Interviewer: The target is the bacterial transcriptional regulator MraZ: MEGETAWHIDLMGSYSHKVDAKGRLALPSQFRKVLPTDLVVTVDMKDQALRVFDQEDFNRWVDKFFVDRFGKYDSSSSQHEALKRKLKSRSMPVTIDSAGRIGLSKAQREKVGIDADVVIVGNTGYFEIWDAASFEQADDEIDLASFMQ

The starting minibinder is: STVKYFKDFLKAVEAINTPQSNKYAKGLRSLLEDFIEALEEGDEDAIAQSLFNLEEFQQDIIDYFEALQ

Designer: All structures and effects here are computed predictions, judged at the binding interface, rather than measurements.

Interviewer: What does the binder mutation D34->E do?

Designer: D34, on helix 2, forms salt bridges with target R24 and R101, close to the like charge of target D20. The variant is predicted to bind more weakly, so the start remains our baseline. No reliable pose emerges; perhaps the longer side chain fits poorly in this arrangement.

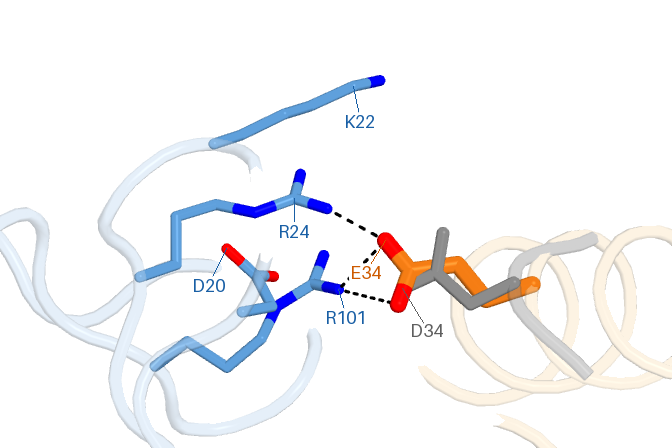
D34->E near target D20, R24 and R101, with the old side chain gray, the new one orange and target residues blue. Here and below, any dashes link polar atoms that lie close in one sampled model; only those that persist from model to model count as bonds in the text.

Interviewer: And K26->H, on the same helix?

Designer: K26 rests against target S98. Predicted binding is unchanged, and the baseline stays. Histidine keeps that contact, suggesting it doesn't require lysine.

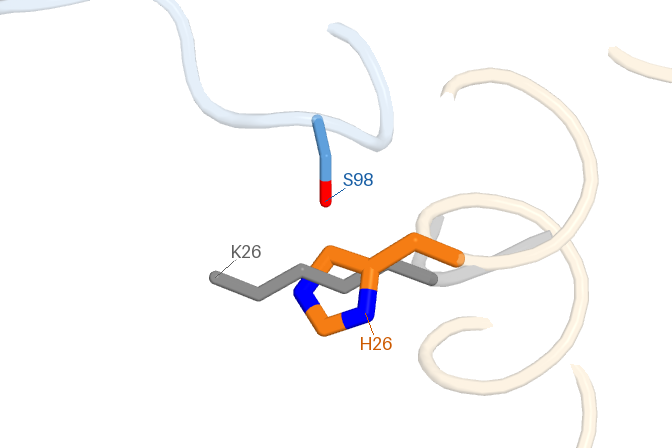
K26->H beside target S98.

Interviewer: What about L31->R, D34->S, N53->D and D63->Y together?

Designer: L31 lies against target A99 and R101, and D34 pairs with the two target arginines. On helix 3, N53 grazes target A26 and D63 pairs with target K33. Predicted affinity falls, and the placement is uncertain. Losing salt bridges and putting arginine near target R101 could both contribute.

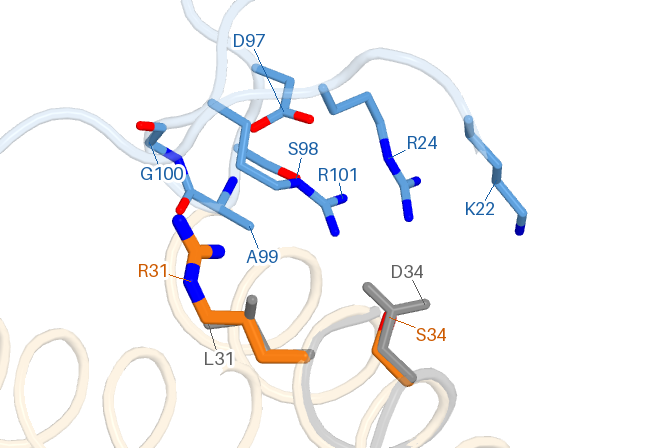
D34->S and L31->R, overlaid on the baseline pose near target R24, A99 and R101.

Interviewer: How does D60->E fare?

Designer: D60, on helix 3, contacts target S29 and forms a salt bridge with target R32. The mutation is predicted to be tolerated, but isn't adopted. Glutamate keeps the bridge without the S29 contact, so that contact seems dispensable.

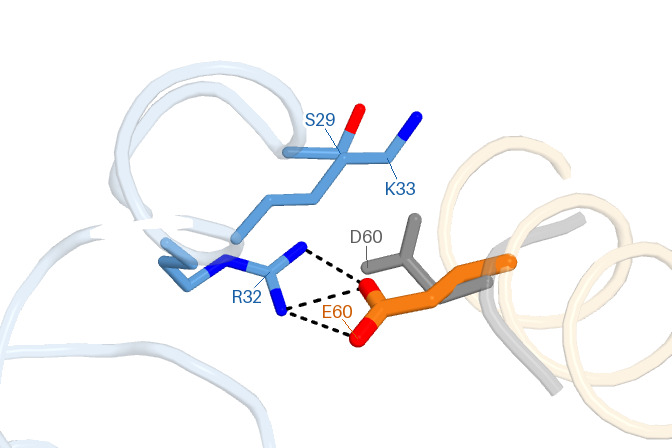
D60->E with target S29, R32 and K33.

Interviewer: What happens with K26->I, G27->D, S30->N and E56->H?

Designer: K26 touches target S98, G27 skims target S98 and A99, S30 hydrogen-bonds to target R101, and E56 meets target S29. Predicted binding is reduced, with no dependable pose. Aspartate might crowd the target loop where glycine leaves room, but its effect isn't isolated.

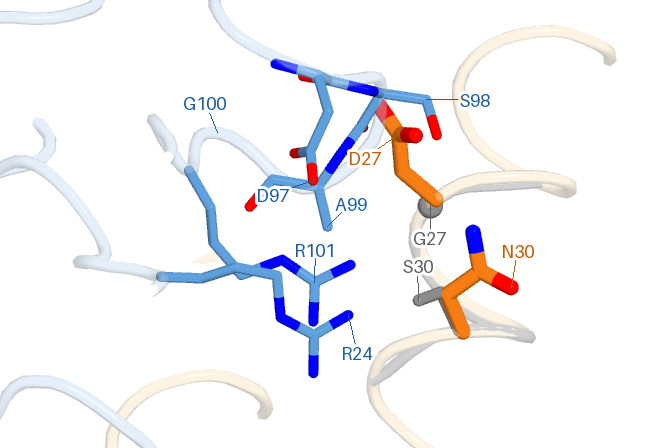
G27->D and S30->N, placed on the baseline pose near target S98, A99 and R101.

Interviewer: And D34->Q, D45->G, E56->W and F57->I?

Designer: D34 bridges target R24 and R101, while D45 brushes target K18. E56 sits against target S29, and F57 against target A99. Predicted affinity decreases, and the new contacts are unresolved. Neutralizing position 34 or removing the aromatic ring at 57 may be responsible.

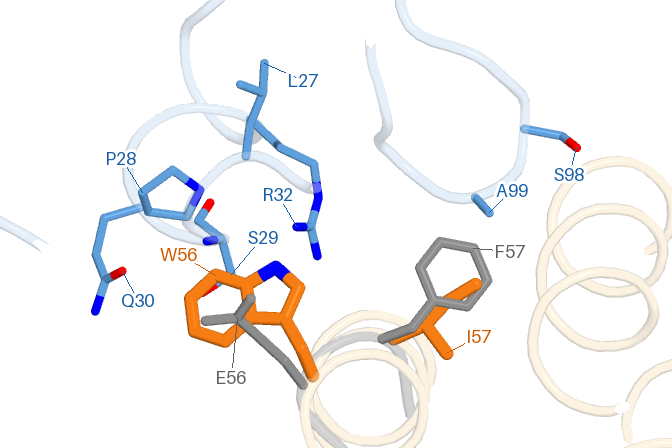
E56->W and F57->I, overlaid on the baseline pose near target S29, R32 and A99.

Interviewer: What about the aromatic set L31->W, D45->W, E56->F and F57->W?

Designer: L31 and F57 share target A99, with L31 also reaching target R101. D45 lightly touches target K18, and E56 contacts target S29. This set is predicted to be damaging. It has no clear docking position, possibly because the rings are too bulky around target A99.

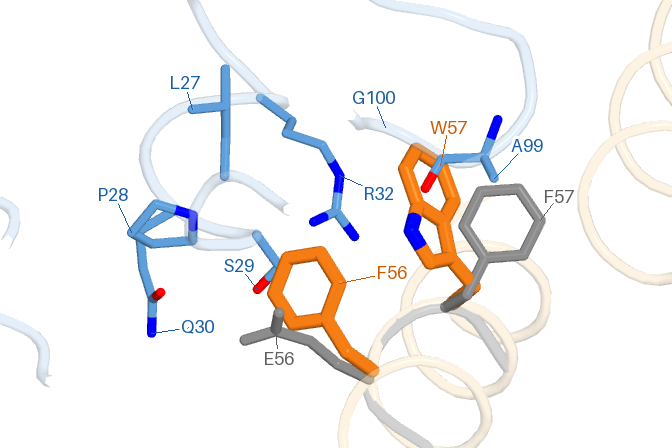
E56->F and F57->W, placed on the baseline pose near target S29, R32 and A99.

Interviewer: How about G27->A, Q49->A, F57->L and A67->E?

Designer: G27 grazes target S98 and A99, Q49 leans on target K18, and F57 meets target A99. A67 has no lasting partner. The variant is predicted to bind more weakly. Its pose is uncertain, though trimming positions 49 and 57 could remove useful packing.

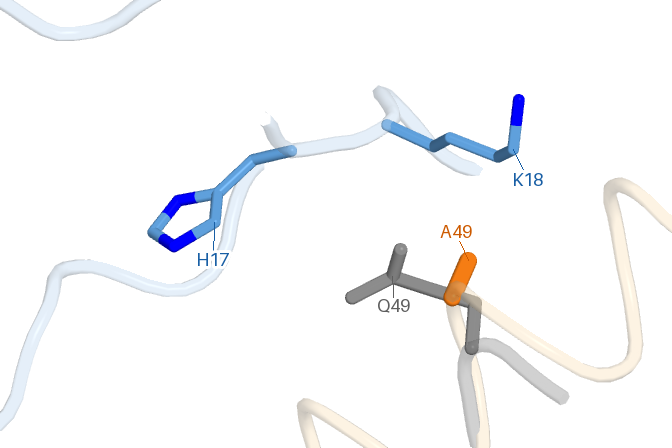
Q49->A beside target H17 and K18.

Interviewer: What does D34->I do alone?

Designer: It replaces the acid paired with target R24 and R101. Predicted affinity falls, and no trustworthy pose results. Isoleucine cannot form salt bridges, so it probably suits this charged patch poorly.

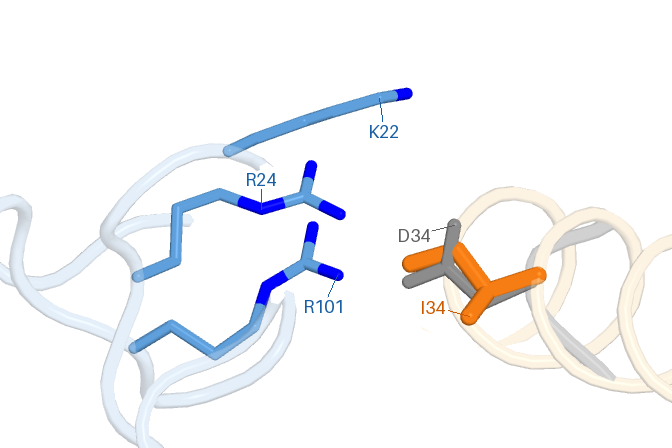
D34->I, overlaid on the baseline pose near target K22, R24 and R101.

Interviewer: And V13->L, K26->E, L54->M and E56->D?

Designer: V13 and L54 have no consistent target contact; K26 touches target S98, and E56 target S29. Predicted binding is about the same, so the start is still the baseline. L13 and M54 stay out of contact, and E26 still meets S98. D56 rests on target S29, hydrogen-bonds to its backbone and forms a salt bridge with target R32. The contacts don't explain why these additions bring no net gain.

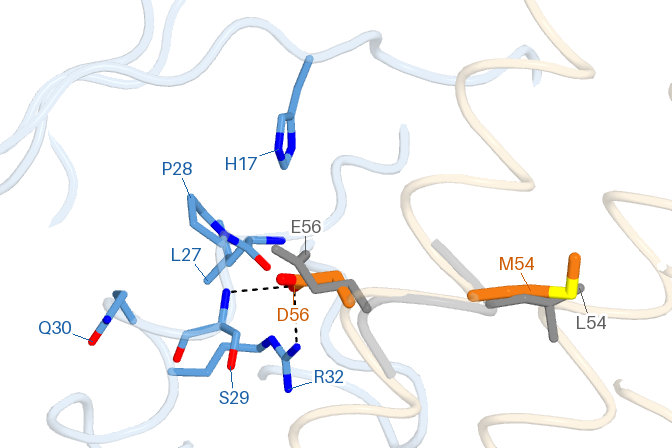
E56->D and L54->M with target H17, S29 and R32.

Interviewer: What comes of G27->A, E37->I, F52->P and F57->M?

Designer: F57 lies against target A99. The others make glancing contacts: G27 with target S98 and A99, E37 with target K22, and F52 with target H17. Predicted binding is reduced, with no settled placement. Proline may disrupt helix 3, although any of the mutations could contribute.

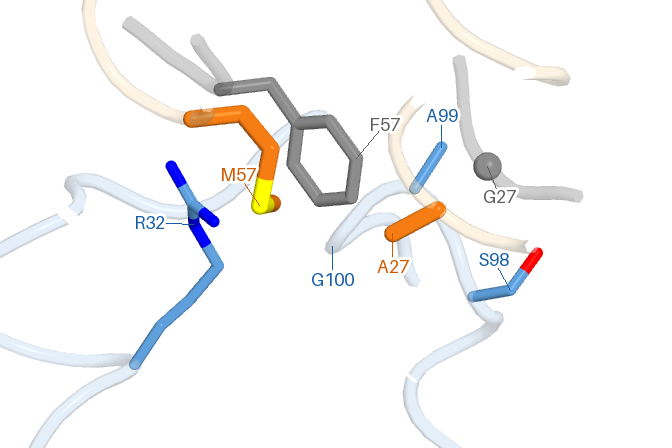
F57->M and G27->A near target S98, A99 and G100.

Interviewer: And K23->R, L31->I, F57->W and D60->A?

Designer: K23 skims target S98, L31 contacts target A99 and R101, and F57 also meets A99. D60 touches target S29 and pairs with target R32. Predicted affinity decreases. The geometry is unclear, but alanine cannot keep the salt bridge, and reshaping the side chains around target A99 may add to the cost.

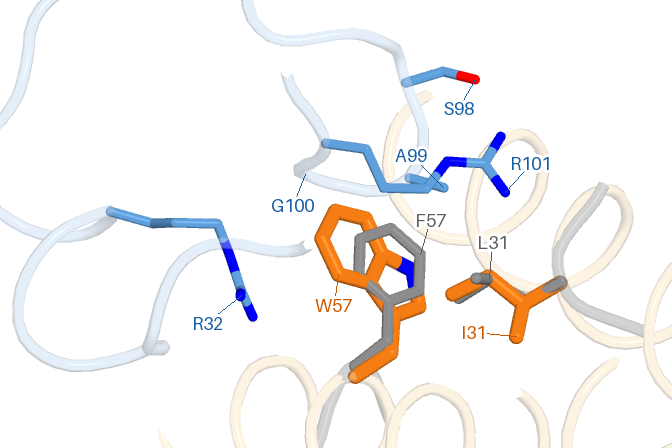
F57->W and L31->I near target R32, A99 and R101.

Interviewer: What about S30->D, Q49->N, N53->W and D60->E?

Designer: S30 hydrogen-bonds to target R101, Q49 contacts target K18, N53 brushes target A26, and D60 engages target S29 and R32. The variant is predicted to bind more tightly and becomes the baseline.

The pose shifts. W53 settles against target H17 and A26, while D30 only grazes R101. N49 keeps the K18 contact, and E60 the R32 bridge. Tryptophan's broad ring plausibly buries more surface, but no mutation can take sole credit.

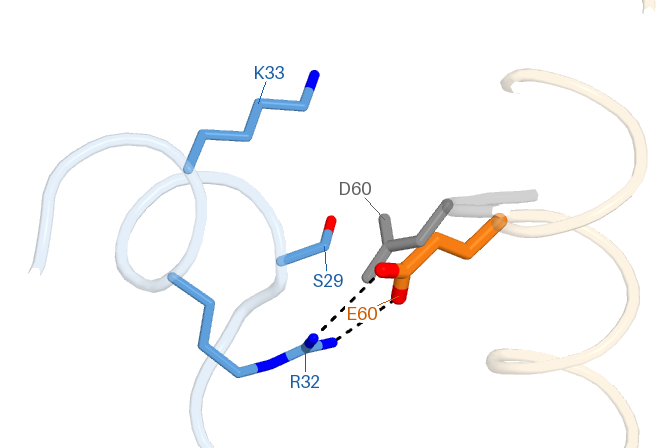
D60->E near target S29, R32 and K33.

Interviewer: From that baseline, what do K26->F, D34->E, E37->P and F57->I do?

Designer: K26 meets target S98, and F57 target A99. D34 bridges target R24 and R101, and E37 now pairs with target K22. Predicted affinity falls sharply, so none is kept. There is no reliable pose to inspect, but proline removes a charged partner and may distort helix 2, while position 57 loses its ring.

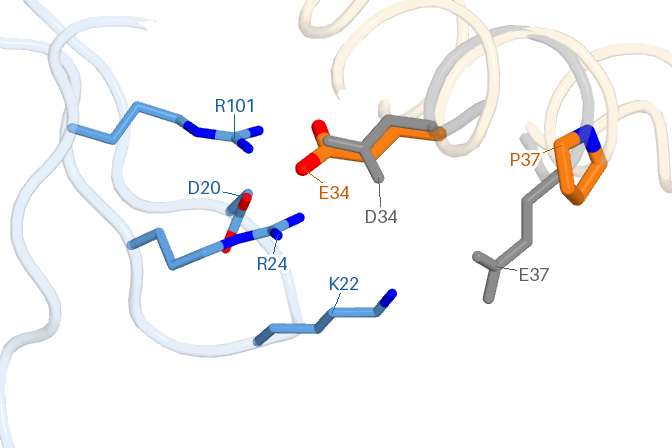
D34->E and E37->P, overlaid on the baseline pose near target K22, R24 and R101.

Interviewer: And A15->S, K26->H, D34->E and E56->N?

Designer: A15 and, in this baseline, E56 lack steady target contacts. K26 touches target S98, and D34 pairs with target R24 and R101 near target D20. Predicted affinity rises greatly, and all four mutations carry forward.

E34 holds both salt bridges without the close approach to D20. H26 stays against S98, N56 brushes target A26, and S15 has no regular partner. Elsewhere, binder D30 gains a hydrogen bond to target S98, and binder N49 leaves target K18 to nestle against and hydrogen-bond with D20.

Relief of charge repulsion may help. Yet D34->E alone is predicted to be damaging in the starting design, so any benefit seems to depend on the shifted pose or the accompanying mutations.

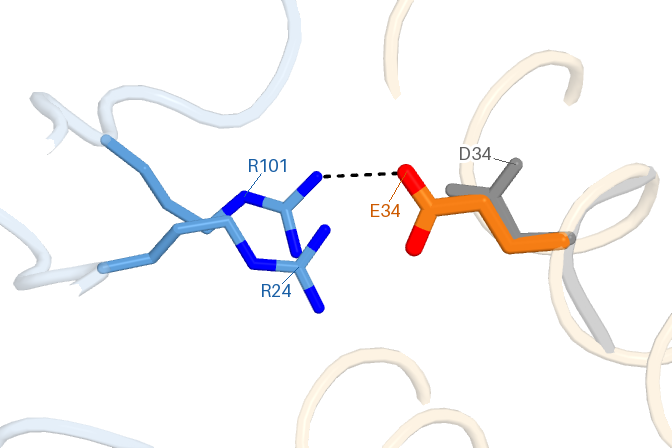
D34->E beside target R24 and R101, with the old binder overlaid on the new pose.

Interviewer: What does F52->E do?

Designer: F52, on helix 3, has no persistent target contact in this baseline. The mutation is predicted to be advantageous and is kept. E52 has none either, so the contacts don't explain the gain.

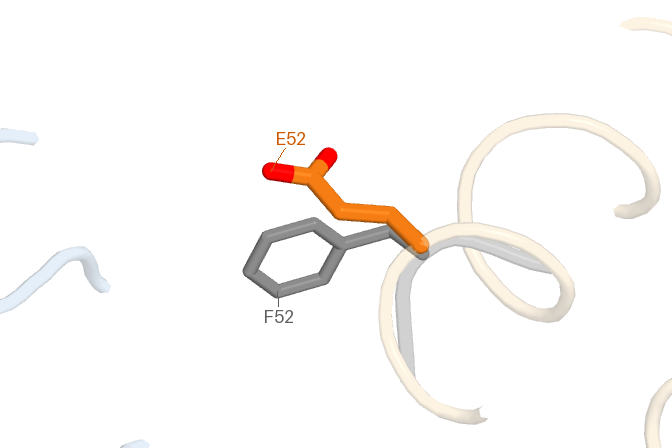
F52->E, with no target residue close enough to be drawn.

Interviewer: Which design comes out best overall?

Designer: That latest baseline, which has a confidently modelled interface and is predicted to bind far more tightly than the start. It carries A15->S, K26->H, S30->D, D34->E, Q49->N, F52->E, N53->W, E56->N and D60->E.

Its sequence is: STVKYFKDFLKAVESINTPQSNKYAHGLRDLLEEFIEALEEGDEDAIANSLEWLENFQQEIIDYFEALQ

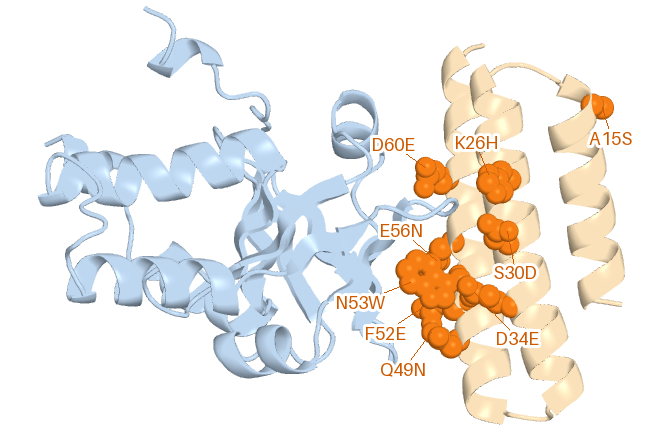
The whole final complex, with the target pale blue, the binder pale orange and side chains that differ from the start as orange spheres.

Interviewer: So what does MraZ want from a binder?

Designer: The predictions favor acids facing its arginines: binder E34 against target R24 and R101, and aspartate or glutamate at binder position 60 against target R32. The preferred length at 34 appears to depend on context.

They also favor a design with a large aromatic at 53. In the final complex, W53 lies against target D20, R24, L25, A26 and R101, and hydrogen-bonds to D20. Short polar side chains add hydrogen bonds, from binder N49 to target D20 and from binder D30 to target S98. Position 26 seems permissive, and glutamate is preferred to phenylalanine at 52.

Finally, the predictions favor keeping the hydrophobic L31 and F57 against target A99, and G27 beside that loop. Every variant replacing one of them lowers predicted affinity, though always alongside other mutations. With the same caveat, they argue against proline within the binding helices, and more directly against swapping the acid at 34 for a hydrophobic side chain.